# Mutational analysis of an antibody Fv designed against a cupin domain protein

The target is a cupin domain-containing protein from the Terrabacteria group.

Target sequence: MGHQVGQQQRLIETPTVRVTRWTLPSGHGTGRHRHEHDYVVVPMTGGTLNVIDASGESTTMQQVAGEPYAGSAGVEHDVVGADSSNVVFIEVELLMR

Starting Fv, with heavy (HC) and light (LC) chains each numbered sequentially: VH: QVQLVQSGAEVKKPGSSVKVSCKASGGSFSDYRYSWVRQAPGQGLEWMGWINQQYRTTNYAQKFQGRVIITADESSNTAYMELNSLKSEDTAVYYCAKKTLSPGDNNNNEGRKLKTIWGQGTMVTVSS VL: DIVLTQTPLSLPVSLGDQASISCRSSQSLINRYGYNMLHWYLQKPGQSPKLLIYKASDLASGVPDRFSGSGSGTDFTLKISRVEAEDLGVYFCSQSYSTSPRTFGAGTKLELK

Here is the predicted structure of the unmutated complex.
């Protein structure tokens, strides 16, 4: 049950890695999803996001441009722009089997 | 058998600080967040803030902004809540809490139920 | 801040009674997915709170089905179909609609007559 969805752009896709740029205007999200792979996020702009977890609970996070963070396979959330400017980040999924 | 075990009771003087620890053990948690809630004697519950380890971010209730510092040490699975400039009205039991979902056997939320895990509470008494 | 008003504040019962506790929110708690972000906790004497019901009507893990929750938007109800001794204590409603702050109702003490 998604709402407004931000822009996603596939930048790289190989058998071992998938790289996607997300652009999230205020109120636009990634859509609810469960990560099948470990991943890294590289903030480009920085800015405020609301993260809605699998239980539907909302929390605010601050991305800092150039300060990456990792996530594990199994994380389930929707990530929604909550800044006056578009929030842009790169998501790198590790597809290795 | 997921557990949160908190540090022991403390007696403090006004103007001092307290730091309460909250150690997680016994399994996996469904998220990276530690939340802190307090309860004055005979009163209701008051949310203080949280830390999310994945994003290295904190969020504090406005009432505590500038007085509370919530941190976490991933290597020891321990979160900390430090409250500064203590006053008598800070006398309370301080709880940490985390969420978990019951184990599922597939990649969707069907059949999984929410559970919250609370520490046993830490009594902090501020007496003049 | 979202204010949650619980009624009654004290509810004397006999074991085996039905019990009903209300929670009213100062604003709608329906989030962008249509979920009611209203939860119920029980705190027994000397213990930490325990989640009973989340999203208004979903039973938490390990909670017996004599507990039920209903309501939507601003008005919510917790019911116990047959009160047992282990159910005595203080019931709190809580909202997680707002990312900061979360708030709690003042509590309803379920106690023996």

All structures are computer models, and the effects on binding are predicted from them rather than measured.

## 1. HC N107→Q and LC S96→I

HC N107 in CDR-H3 has no stable target contact, while LC S96 in CDR-L3 rests against target E57. Mutating both leaves predicted binding about the same, and the starting design remains the running best. HC Q107 finds no partner and LC I96 still meets E57, so the longer side chains appear to add little.

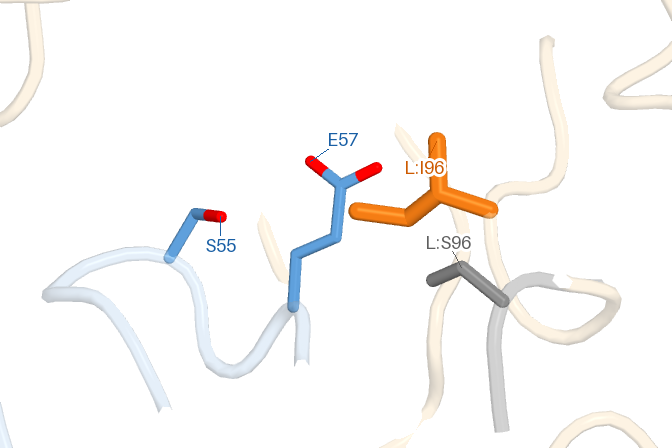
LC S96→I near target S55 and E57, with the old side chain gray, the new one orange and target residues blue. In every panel, a dashed line is a polar contact in that particular model; some don't hold up in repeat predictions, and the text doesn't count them.

## 2. LC S96→I

The serine beside target E57 is now mutated alone. The variant comes out level in the prediction and is not kept. Isoleucine preserves the E57 contact, and LC K55 gains one with target S55, without evident benefit.

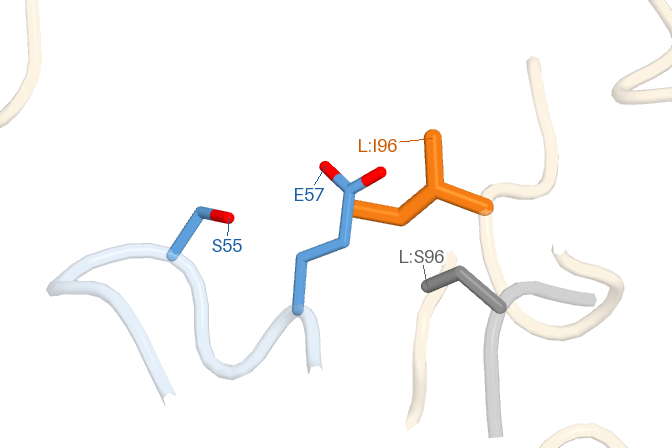
LC S96→I with target S55 and E57.

## 3. LC Y33→R

LC Y33 in CDR-L1 lies against target H3 and I52. Arginine is computed to be neutral, so the running best stands. It retains I52, probably through its aliphatic stem, but loses H3. Gains elsewhere, including a hydrogen bond from HC Y32 to target Y39, may compensate.

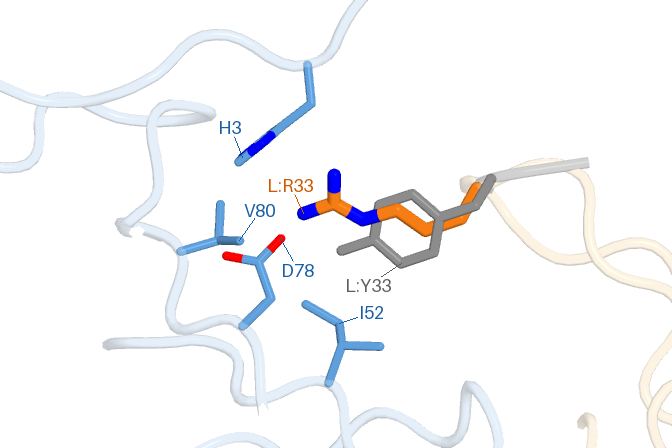
LC Y33→R with target H3, I52, D78 and V80, the old binder overlaid on the new pose.

## 4. HC N106→D and LC M37→L

HC N106 in CDR-H3 makes no lasting contact, whereas LC M37 in CDR-L1 covers target G56 and E57. The double mutant is predicted to bind better and becomes the running best.

HC D106 remains unengaged, and LC L37 keeps methionine's partners. LC Y33 gains a hydrogen bond to target N50 and contact with S58, HC Y32 bonds to target Y39, and HC K99 loses its salt bridge to target E57. The less flexible leucine may settle CDR-L1, but neither mutation can be credited alone.

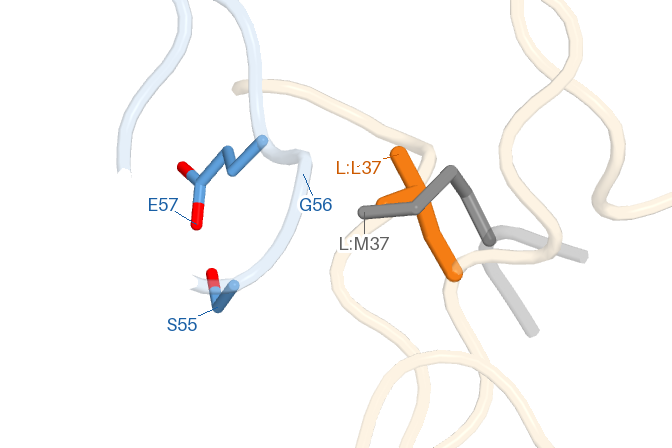
LC M37→L with target S55, G56 and E57.

## 5. LC R32→H and LC Y35→M

In CDR-L1, LC R32 grazes target N50, and LC Y35 lies over target I52 and G56. This pair comes out far behind in the prediction and is dropped. LC H32 reaches target G2 and H3, but LC M35 only brushes target R32 and G56. The backbone hydrogen bond between HC S30 and target E76 also disappears. Loss of the aromatic cover over I52 plausibly contributes.

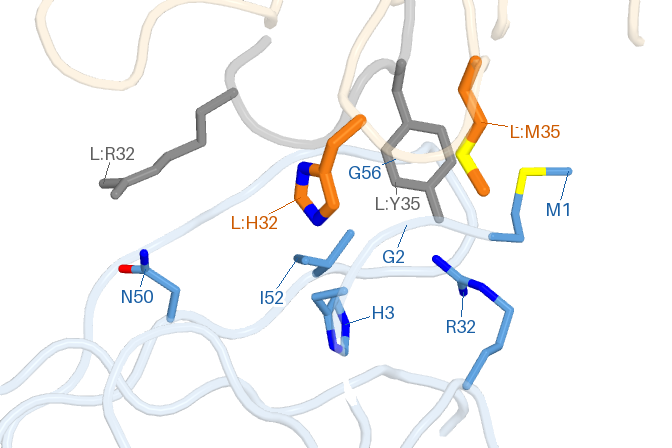
LC R32→H and Y35→M with target G2, H3, R32, N50, I52 and G56.

## 6. LC S96→T

Threonine adds a methyl group to the serine touching target E57. Predicted binding is essentially unchanged, and serine stays. The contact persists, while salt bridges form from HC K99 to target E57 and from HC R112 to target E76. Such ion pairs may only repay the cost of shedding water.

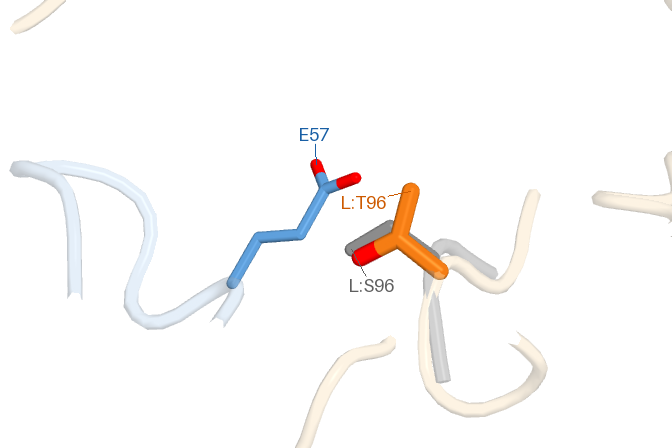
LC S96→T with target E57.

## 7. HC E110→P and LC Y35→I

HC E110 in CDR-H3 has no regular partner, and LC Y35 contacts target I52 and G56. The variant is expected to be a weaker binder and is set aside. LC I35 keeps G56 but loses I52, suggesting that it lacks the ring's reach. Proline may also restrict the HC loop.

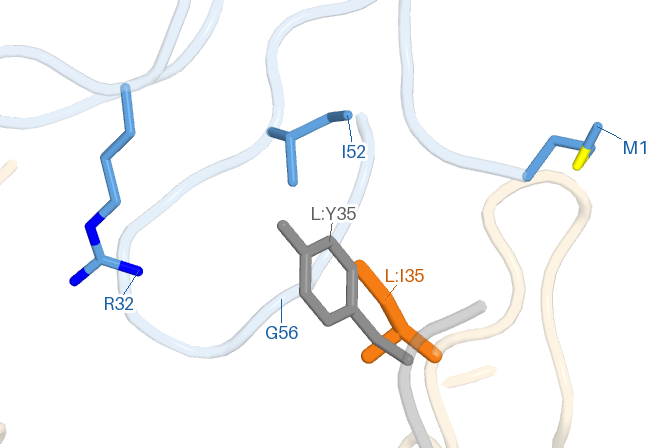
LC Y35→I with target M1, R32, I52 and G56.

## 8. HC Y32→W and HC R112→Q

HC Y32 in CDR-H1 hydrogen-bonds to target Y39 and the S72 backbone and touches G71 and V75. HC R112 in CDR-H3 sits against the like-charged target R34. The combination is computed to be unfavorable and is not retained.

HC W32 loses the hydrogen bonds and merely skims target S72 and V75, while HC Q112 hardly reaches target E76. The indole may be too bulky, outweighing any relief of charge repulsion, although the two effects are not separated.

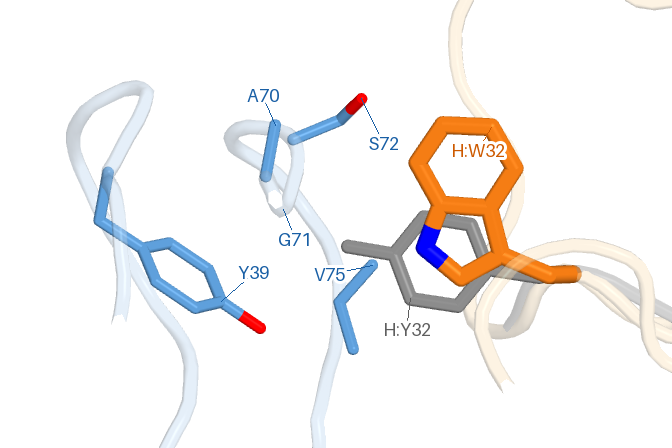
HC Y32→W with target Y39, A70, G71, S72 and V75.

## 9. HC W50→L and LC Y35→I

HC W50 in CDR-H2 has marginal contact with target T59, and LC Y35 covers target I52 and G56. The prediction puts this pair level with the running best, which is retained.

The pose shifts, and LC I35 only grazes G56. HC L50 and R33 now rest on T59, HC N52 hydrogen-bonds to it, and HC Y55 bonds to target H77. These gains may offset the thinner LC contact and the hydrogen bonds lost by HC S30 and Y32.

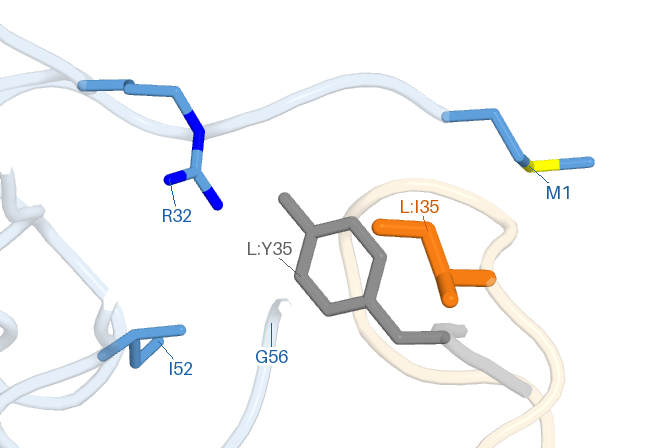
LC Y35→I with target M1, R32, I52 and G56.

## 10. HC S28→F

HC S28 in CDR-H1 lightly touches target loop residues A73 and G74. Phenylalanine is predicted to bind about as well and is not adopted. Its ring engages both more fully, but LC Y33 loses target H3 and LC S96 loses target E57, possibly cancelling any gain.

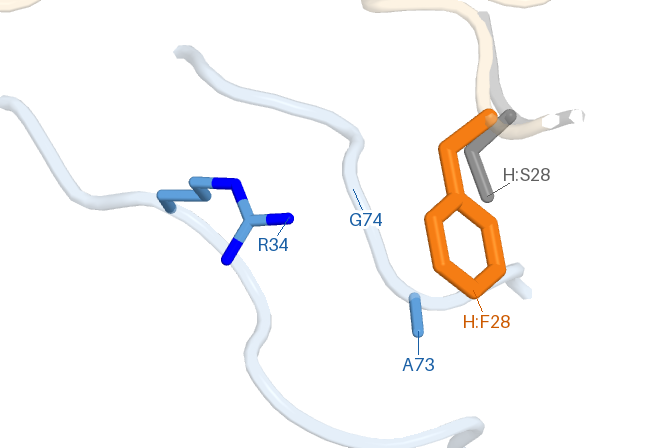
HC S28→F with target R34, A73 and G74.

## 11. LC Y33→W

LC Y33 now contacts target H3, I52, S58 and V80 and hydrogen-bonds to N50. With tryptophan the design is predicted to bind worse, so tyrosine stays. The indole touches I52 and target D78 but gives up the other partners. Arginine was tolerated in trial 3, before the N50 bond formed, so that bond may have made tyrosine harder to replace.

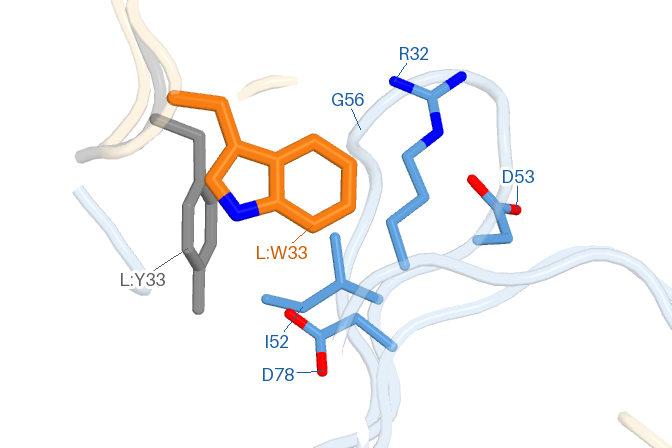
LC Y33→W with target R32, I52, D53, G56 and D78, the old binder overlaid on the new pose.

## 12. LC Y35→I

The tyrosine over target I52 and G56 is mutated on its own. Isoleucine comes out behind in the prediction and is discarded. It holds no stable target contact, which supports a need for the ring's reach and suggests that HC W50→L compensated in trial 9.

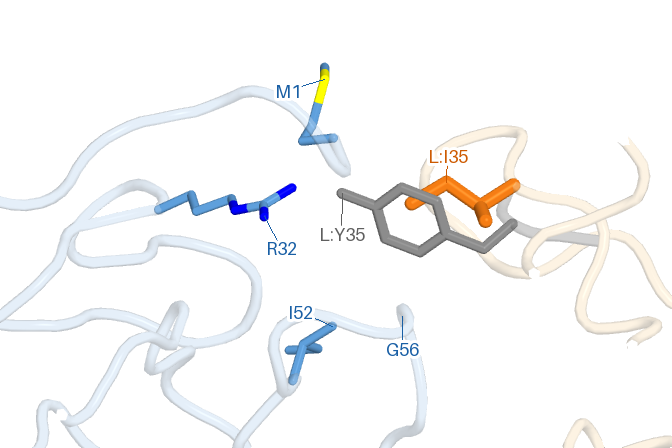
LC Y35→I with target M1, R32, I52 and G56.

## 13. HC K99→A

HC K99 in CDR-H3 forms a salt bridge with target D53 and a hydrogen bond to S55. Truncation is computed to be roughly neutral, leaving the running best unchanged. Alanine loses these interactions, so their benefit may be balanced by the cost of desolvating and ordering a lysine.

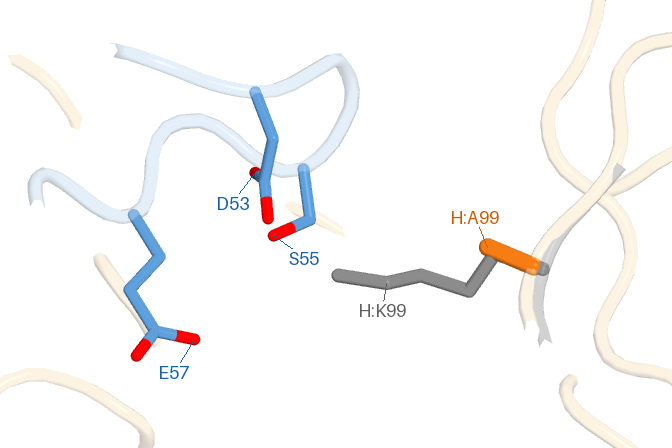
HC K99→A with target D53, S55 and E57.

## 14. HC S28→I

Isoleucine replaces the serine that brushes target A73 and G74. The variant is expected to be an equivalent binder and is not carried forward. HC I28 rests on G74. As with phenylalanine, nonpolar bulk at this position seems to offer little.

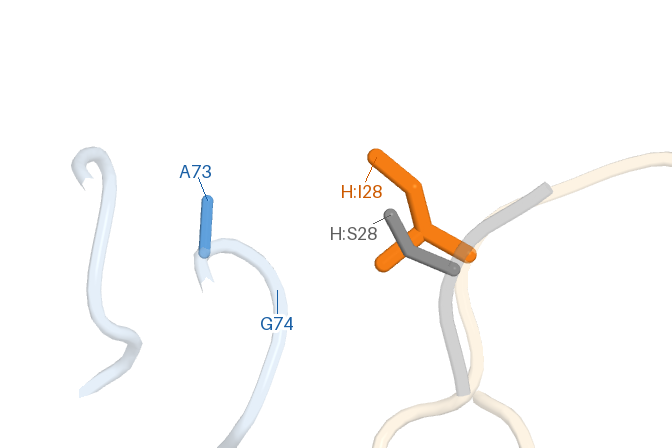
HC S28→I with target A73 and G74.

## 15. HC D31→Q and HC L101→E

HC D31 in CDR-H1 lies near the like-charged target D53, and HC L101 in CDR-H3 contacts target A54 and E76. The double mutant is predicted to bind worse and is dropped.

HC Q31 has no stable partner, and HC E101 scarcely meets A54. The pose shifts, breaking the hydrogen bonds from HC S30 to target E76 and from HC Y32 to target Y39. A new carboxylate near E76 is a plausible cause, though neither mutation is tested alone.

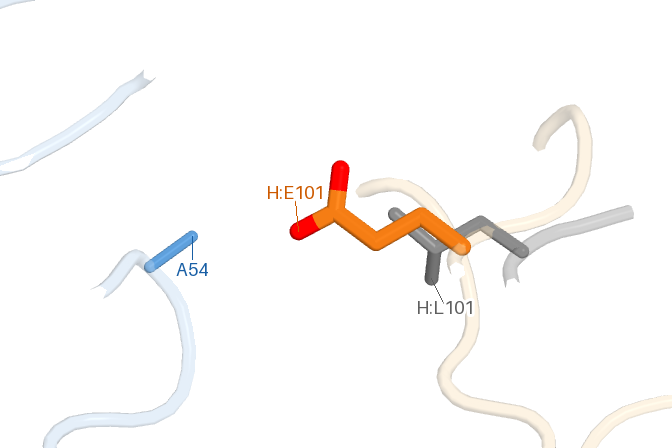
HC L101→E with target A54, the old binder overlaid on the new pose.

## 16. HC Q54→F and LC R32→Y

HC Q54 in CDR-H2 lies against target Y69 and A70 and hydrogen-bonds to the A70 backbone, while LC R32 grazes target N50. The variant is expected to be a much weaker binder and is rejected. The complex cannot be modelled reliably, so contacts cannot explain the result. Phenylalanine's inability to make glutamine's hydrogen bond is one possible factor.

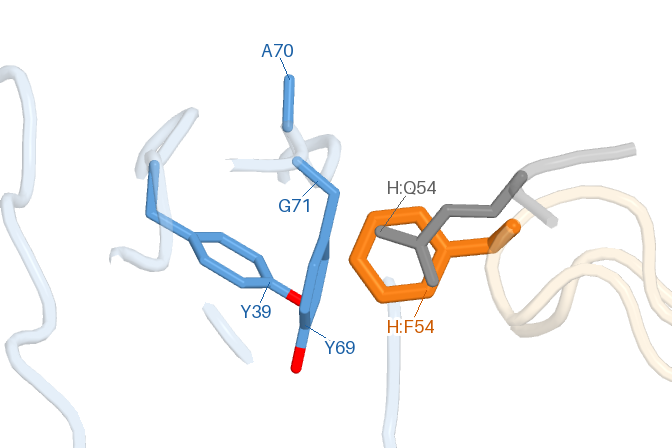
HC Q54→F with target Y39, Y69, A70 and G71.

## 17. HC Y32→H

Histidine replaces the tyrosine that touches target G71 and V75 and bonds to Y39 and the S72 backbone. This mutation comes out far ahead in the prediction and joins the running best.

HC H32 keeps the S72 backbone bond and fits against G71 and S72. It releases V75 and Y39, and Y39 now bonds to HC Q54. Together with the tryptophan variant, this suggests that a compact polar ring suits this part of the target.

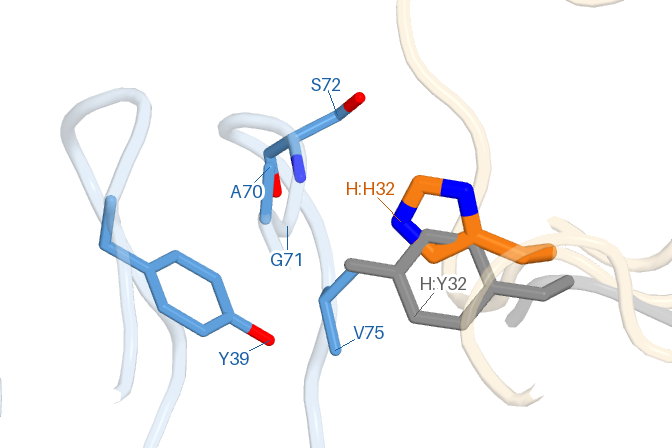
HC Y32→H with target Y39, A70, G71, S72 and V75.

## Final design and target preferences

The best design overall carries HC Y32→H, HC N106→D and LC M37→L. It is predicted to bind far better than the starting Fv, and its interface is modelled with confidence.

Final sequence: VH: QVQLVQSGAEVKKPGSSVKVSCKASGGSFSDHRYSWVRQAPGQGLEWMGWINQQYRTTNYAQKFQGRVIITADESSNTAYMELNSLKSEDTAVYYCAKKTLSPGDDNNNEGRKLKTIWGQGTMVTVSS VL: DIVLTQTPLSLPVSLGDQASISCRSSQSLINRYGYNLLHWYLQKPGQSPKLLIYKASDLASGVPDRFSGSGSGTDFTLKISRVEAEDLGVYFCSQSYSTSPRTFGAGTKLELK

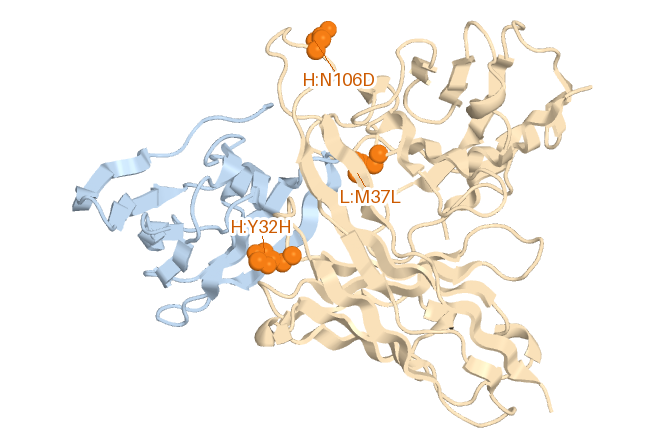
The final complex, with the target pale blue, the binder pale orange and side chains that differ from the start as orange spheres.

The predictions most clearly favor a small hydrogen-bonding ring at HC 32, against target G71 and S72. They also favor tyrosine at LC 33 and LC 35 around target I52, with LC Y33 bonding to target N50. Leucine at LC 37, over target G56 and E57, is favored in combination with HC D106. Paired mutations more tentatively support glutamine at HC 54, beside the target A70 backbone, and a nonpolar residue at HC 101. HC Y55 on target V51, M61 and Y69, and the salt bridges from HC R33 and LC R102 to target E57, also form part of the modelled interface but are untested.

The predictions argue against tryptophan at LC 33 and removing the ring at LC 35, and less certainly against large aromatics at HC 32 or HC 54 and an acid at HC 101. They show little to gain from bulk at HC 28 or LC 96, and an added salt bridge does not by itself signal better predicted binding.